Reshaping a nanobody against a head-tail joining protein

The target is a head-tail joining protein from a viral metagenome, or possibly one domain of it. The site combines a helix with neighboring loops and strands, mixing oily, aromatic and acidic side chains.

Target sequence: MSEPAVLELELPLERFNMVAAGLQFVIGRPDTEEWLYLLWDKHFDEVLCRCGDMTARVKCVRVFYDDHIKLNKWRIELGKVIATENWGEANPVDIILESTVLG

Starting nanobody: DVQLVESGGGLVQPGGSLRLSCAASESGFILKSVAWYRQGPGEQRELVAVILDGGATAYADSVKGRFTISRDNAKNMVYLLMSNLRPEDTAVYYCNRGRDGPWGQGTQVTVSS

Computed backbone of the complex, before any changes:
Amino acid sequence: MSEPAVLELELPLERFNMVAAGLQFVIGRPDTEEWLYLLWDKHFDEVLCRCGDMTARVKCVRVFYDDHIKLNKWRIELGKVIATENWGEANPVDIILESTVLG
Amino acid sequence: DVQLVESGGGLVQPGGSLRLSCAASESGFILKSVAWYRQGPGEQRELVAVILDGGATAYADSVKGRFTISRDNAKNMVYLLMSNLRPEDTAVYYCNRGRDGPWGQGTQVTVSS
């Protein structure tokens, strides 16, 4: 049996939270040599996003190159969130901010 | 269903050079983004180099500094210049437009003393 093909991405906290919440549908990456080599003609089943010790594993709908935009021409289209690790437990700022609204 | 045709392979000694060529099988088909792959004996096919329509390139770490992918749009050709060849570069080399295009027969490169 083959394992799913997984694209691993490091994300800043704000982008990671959007992905983990199922609110980020496309991630862009630049057309640097490293991204071209990594993404050229590759099929991915899933994207594993990381931020510190947190992970979010999501379906990969497709990866494509958009030559009609100026920045982040590699487009990684995301599907549903499959699983998260350490998310919510490691993000107390959102809880604190919601609590202070009452004061 | 346009096939790409590889040529320019051969037997060379270590340290030698070869230039591989990649052409479309049908006249009138314009090459866009093209990649070179290689497959050694008992190995899986691996990406060696890629050149996009706009000219951006990328290389496998194992060939950086030794191989150069280039294109000549006037001749509708893509090339792989291989320099300082080593025995581990021995493989059948293929060019391809991506996973939706058919594979050609490839061209054998053999590096042996």

All structures and effects on binding here are computed predictions, not measurements. Numbering runs sequentially along each chain rather than following an antibody scheme.

Initially, the binder's Val50 and Leu52, in its CDR2 loop, rest against target Leu36 and Trp40, while its framework Tyr37 hydrogen-bonds to target Trp40 and Asp41. Each mutant is compared with the template, the best design so far, and all swaps are in the binder.

The first mutant is A58M, at a CDR2 alanine touching target Glu33, Leu36 and Tyr37. The prediction: probably a better binder. The pose shifts, methionine trades Glu33 for target Trp40, and the CDR1 loop reaches target Asp67. A longer oily side chain may suit this aromatic patch. This becomes the template.

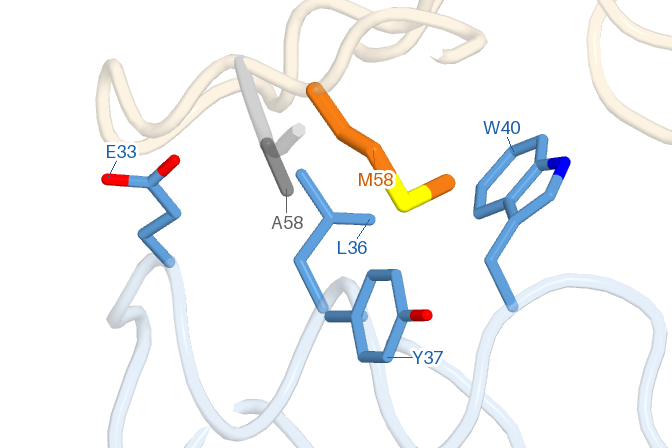
A58M near target Glu33, Leu36, Tyr37 and Trp40, with the old side chain gray, the new orange and target residues blue. Throughout, dashed lines are the polar contacts of just the one model drawn; the discussion ignores those that don't recur across predictions.

G54D replaces a CDR2 glycine whose backbone hydrogen-bonds to target Asp31 and Tyr65. With it in place, the binder is predicted to badly underperform the template. No reliable pose emerges, perhaps because the new acid repels Asp31.

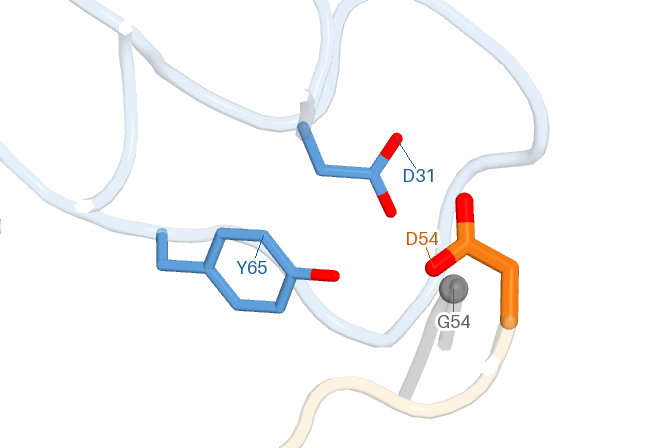
G54D beside target Asp31 and Tyr65.

L52N changes a leucine nestled among target Asp31, Leu36, Trp40, Tyr65 and Trp74, while G98P changes a CDR3 glycine grazing Trp40. For predicted binding, the pair is highly detrimental. The binder's placement becomes uncertain; either polarity in an oily patch or a stiffened loop could be responsible.

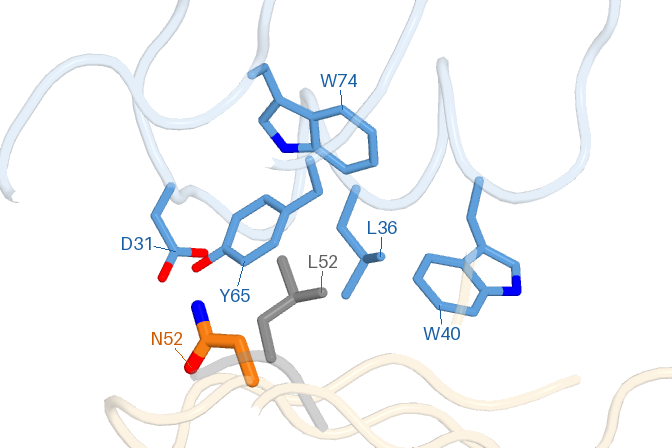
L52N laid onto the template's pose, among target Leu36, Trp40, Tyr65 and Trp74.

L52M and G54S alter that same leucine and the glycine bonded to target Asp31 and Tyr65. This mutant is expected to bind far more loosely. Methionine keeps the oily contacts but loses Asp31, serine bonds only to Asp31, and binder Ala56 leaves target Thr32. The loop may sit less snugly, though neither swap can be singled out.

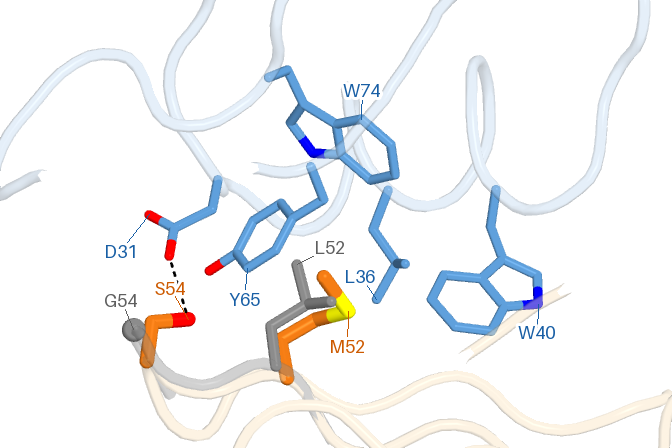
L52M and G54S near target Asp31, Leu36, Trp40 and Tyr65.

G54P and G98T revisit the glycines by target Asp31 and Trp40, respectively. The computed verdict is probably a worse binder. Threonine still only grazes Trp40, and proline touches Asp31 without glycine's hydrogen bonds. That loss may outweigh new backbone bonds from binder Asp53.

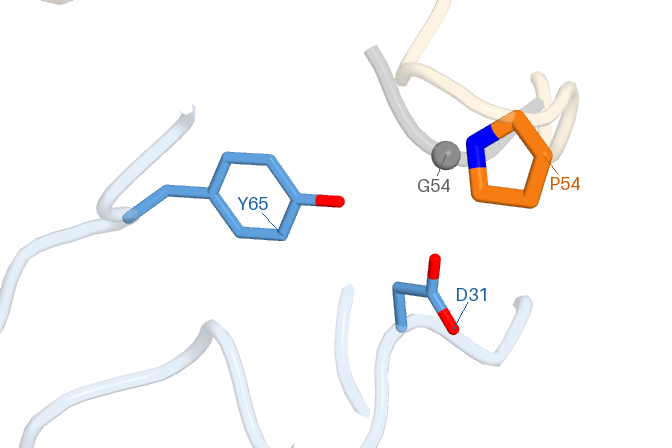
G54P beside target Asp31 and Tyr65.

G55S replaces a CDR2 glycine backbone-bonded to target Asp31, and R97L a CDR3 arginine skimming target Trp40. With both in place, the modelled binder falls short of the template. Serine loses the bond, leucine finds no lasting partner, and binder Tyr37 releases target Asp41, so lost hydrogen bonds are a plausible cause.

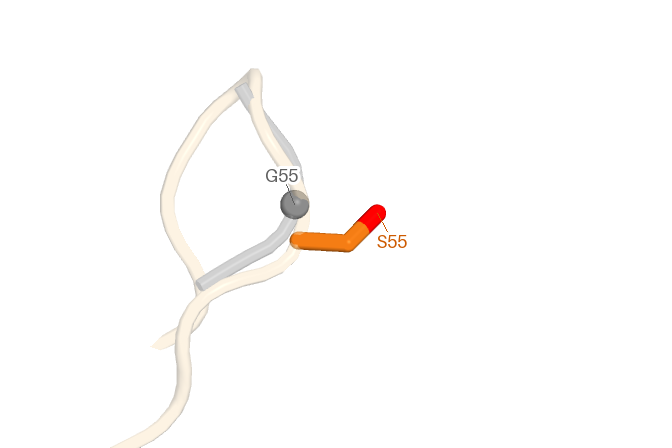
G55S, with no target residue close enough to draw.

A56G trims a CDR2 alanine touching target Asp31 and Thr32, while M58A removes the methionine lying on target Leu36, Tyr37 and Trp40. As far as predicted binding goes, this is very harmful. The pose shifts, position 58 regains its original contacts, and CDR1 leaves target Asp67. Both smaller residues probably leave useful surface uncovered.

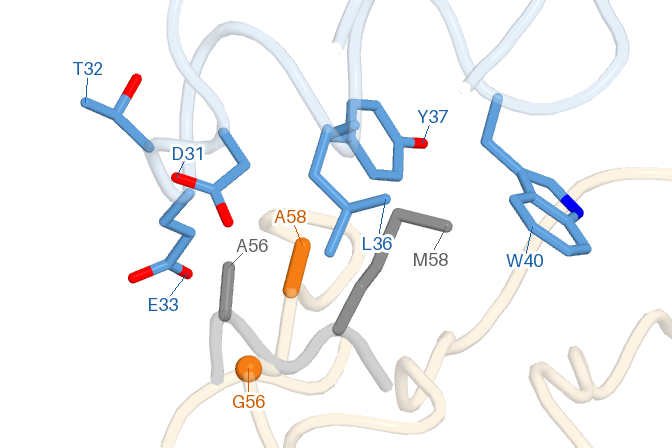
M58A and A56G near target Asp31, Thr32, Leu36, Tyr37 and Trp40.

S33E changes a CDR1 serine bonded to target Asp67, and A56R the alanine on target Asp31 and Thr32. Much looser binding is predicted, with no dependable pose. Glutamate may repel Asp67, or arginine may crowd its neighbors.

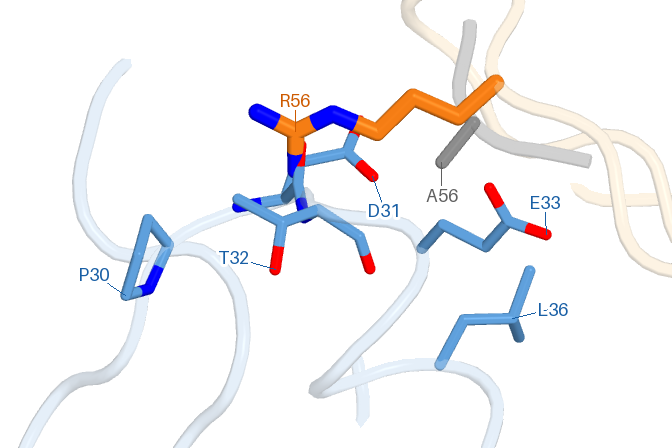
A56R laid onto the template's pose, near target Asp31, Thr32 and Glu33.

In CDR2, D53S replaces an aspartate that pairs with target Lys73 but sits near target Asp67, and T57L a threonine brushing target Glu33 and Leu36. The prediction is a likely better binder. Serine hydrogen-bonds to target Tyr65, Asp67 and Lys73, while leucine stays peripheral. Relief of charge repulsion is a plausible reason, though the swaps are not tested separately. Both enter the template.

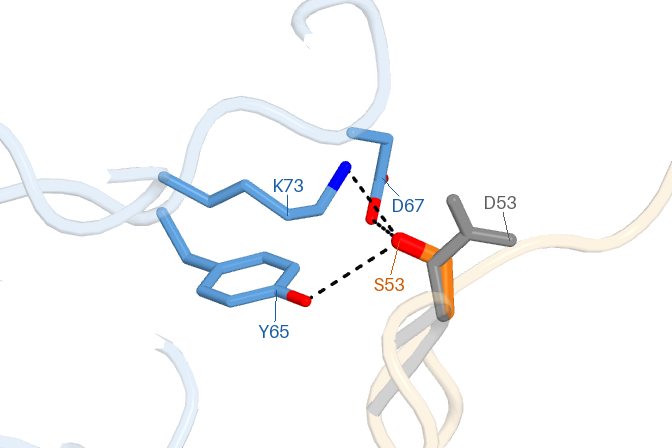
D53S among target Tyr65, Asp67 and Lys73.

S33N and R97S alter two partners of target Asp67, the hydrogen-bonding serine and an arginine that now forms a salt bridge. With these swaps, the binder is expected to trail the template by far. Asparagine rests on target Trp40 and Tyr65, and the new serine merely skims Trp40. Abandoning Asp67 probably hurts.

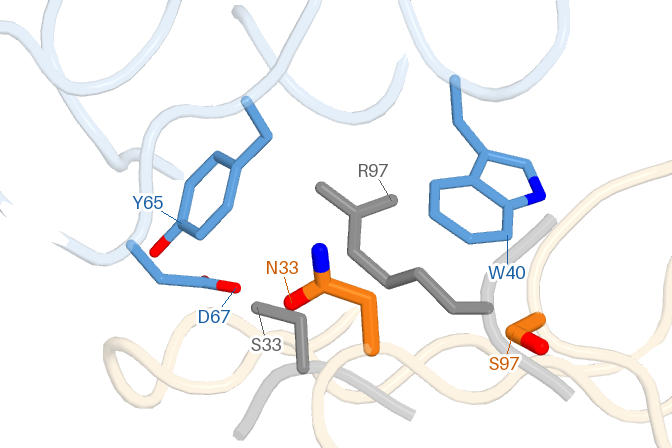
S33N and R97S near target Trp40, Tyr65 and Asp67.

L52Y and G55L enlarge the leucine in the target's aromatic patch and the glycine bonded to target Asp31. The computed effect on binding is severely detrimental. No convincing pose remains, so overcrowding is only a guess.

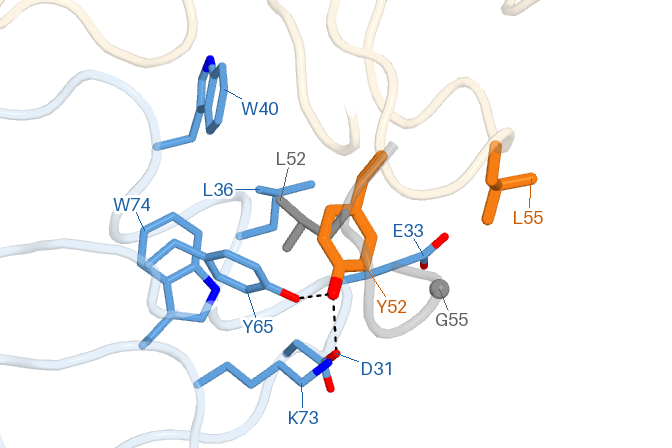
L52Y and G55L near target Asp31, Leu36, Trp40 and Tyr65.

L52I alone reshapes the leucine touching target Asp31, Leu36, Trp40, Tyr65 and Trp74. It is predicted to bind more loosely. Isoleucine misses Trp74, and binder Gly54 and Gly55 lose their bonds to Asp31. Branching nearer the backbone may disturb the loop.

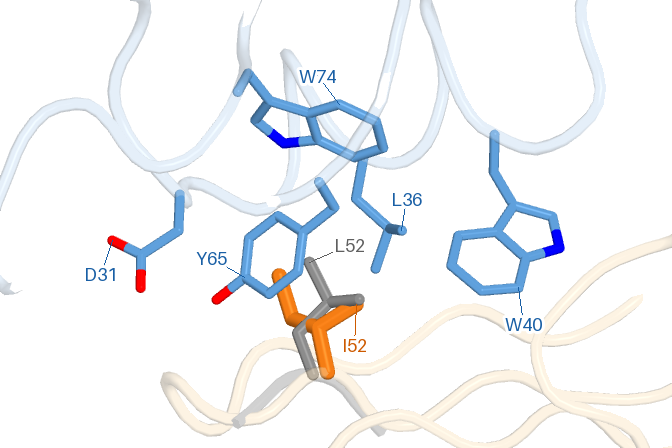
L52I among target Asp31, Leu36, Trp40, Tyr65 and Trp74.

L52A shrinks the same leucine, while L57T reverts a residue brushing the target's helix. The prediction: probably a neutral change, so the template stays. Alanine keeps only target Leu36 and Tyr65, but binder Ser33 gains target Trp40, and binder Ala56 bonds to target Asp31. Neighbors may compensate for a small residue here.

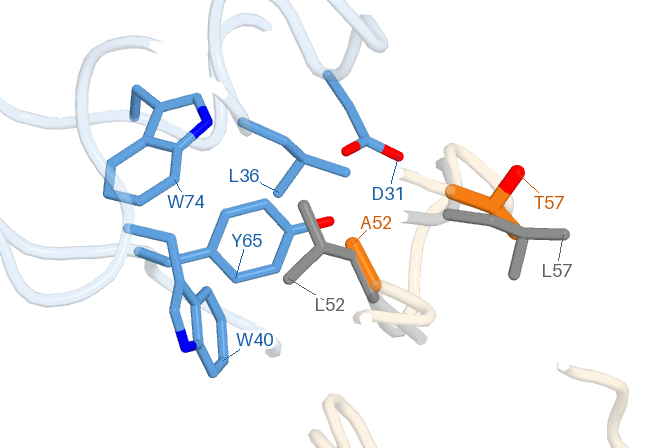
L52A and L57T near target Leu36, Trp40 and Tyr65.

S53P removes the serine bonded to target Tyr65, Asp67 and Lys73, and M58G the methionine on target Leu36, Tyr37 and Trp40. With both in place, the modelled binder lags far behind the template. It has no trustworthy pose, plausibly because two anchors vanish together.

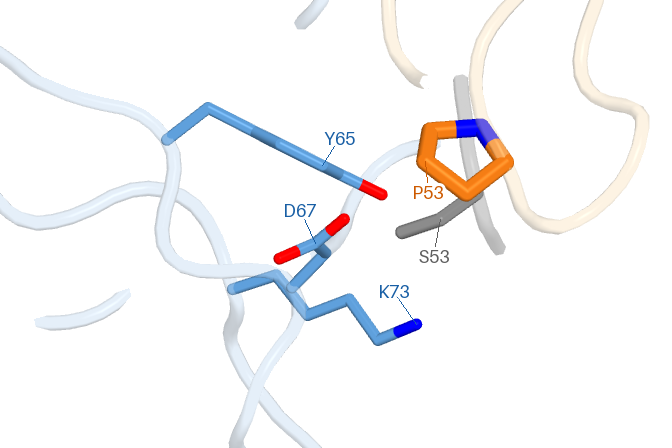
S53P near target Tyr65, Asp67 and Lys73.

G54S returns at the glycine bonded to target Asp31 and Tyr65, now with A56I at the alanine on target Asp31 and Thr32. For predicted binding, the pair is beneficial. Serine bonds to both of glycine's partners, and isoleucine extends to target Glu33, perhaps outweighing a few contacts lost elsewhere. Given its earlier showing with L52M, serine's value seems to depend on its surroundings. Both swaps join the template.

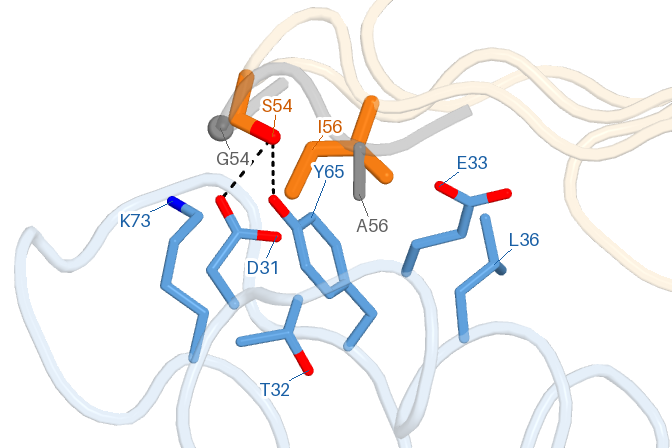
A56I and G54S near target Asp31, Thr32, Glu33 and Tyr65.

L52N and S53N replace the leucine now on target Leu36, Trp40 and Tyr65 and the serine bonded to target Asp67. Far weaker binding is expected. Binder Asn53 keeps Asp67, but Asn52 gives up Leu36 and Trp40 while bonding to target Asp31, suggesting that lost oily packing is the cost.

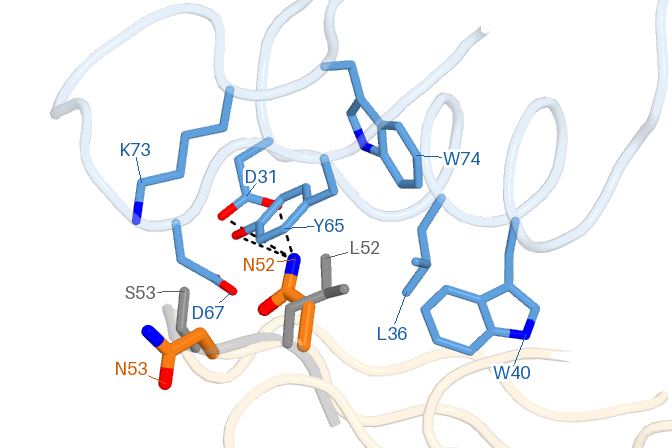
L52N and S53N near target Asp31, Leu36, Trp40 and Asp67.

V50I and L52I change two residues that share target Leu36 and Trp40. The computed call is probably a much worse binder. No settled pose is available to explain it, though two neighboring isoleucines may fit poorly.

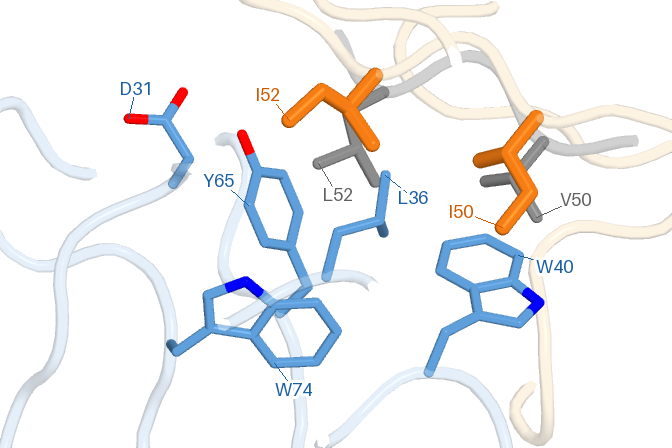
L52I and V50I laid onto the template's pose, near target Leu36, Trp40 and Tyr65.

The best design overall carries D53S, G54S, A56I, T57L and A58M. It is predicted to bind far better than the start, with a confidently modelled interface.

Final sequence: DVQLVESGGGLVQPGGSLRLSCAASESGFILKSVAWYRQGPGEQRELVAVILSSGILMYADSVKGRFTISRDNAKNMVYLLMSNLRPEDTAVYYCNRGRDGPWGQGTQVTVSS

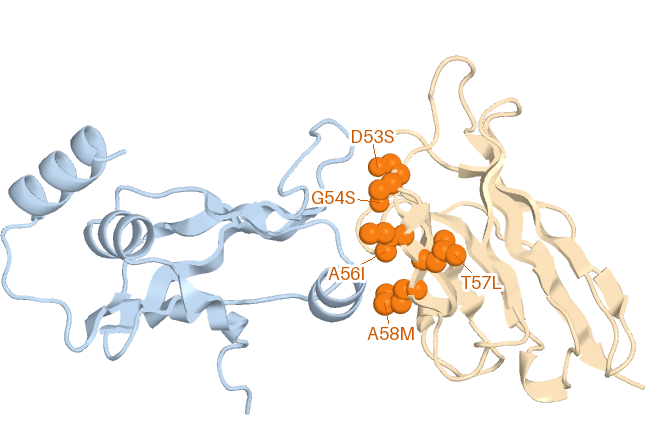
The final complex, with the target pale blue, the binder pale orange and changed side chains as orange spheres.

The predictions favor an oily center, with binder Val50, Leu52 and Met58 covering target Leu36 and Trp40. Around it they favor small hydrogen-bonding residues: binder Ser33 and Ser53 facing target Asp67, and binder Ser54, accompanied by the larger, oily Ile56, beside target Asp31. Binder Tyr37 and Arg99, never varied, hold target Asp41.

They disfavor acids near the target's aspartates, prolines in CDR2, a shortened residue 58 and replacements for Gly55, although much of that evidence comes from paired swaps. At binder position 52, leucine is the safest choice: only the mutant carrying alanine keeps pace with it.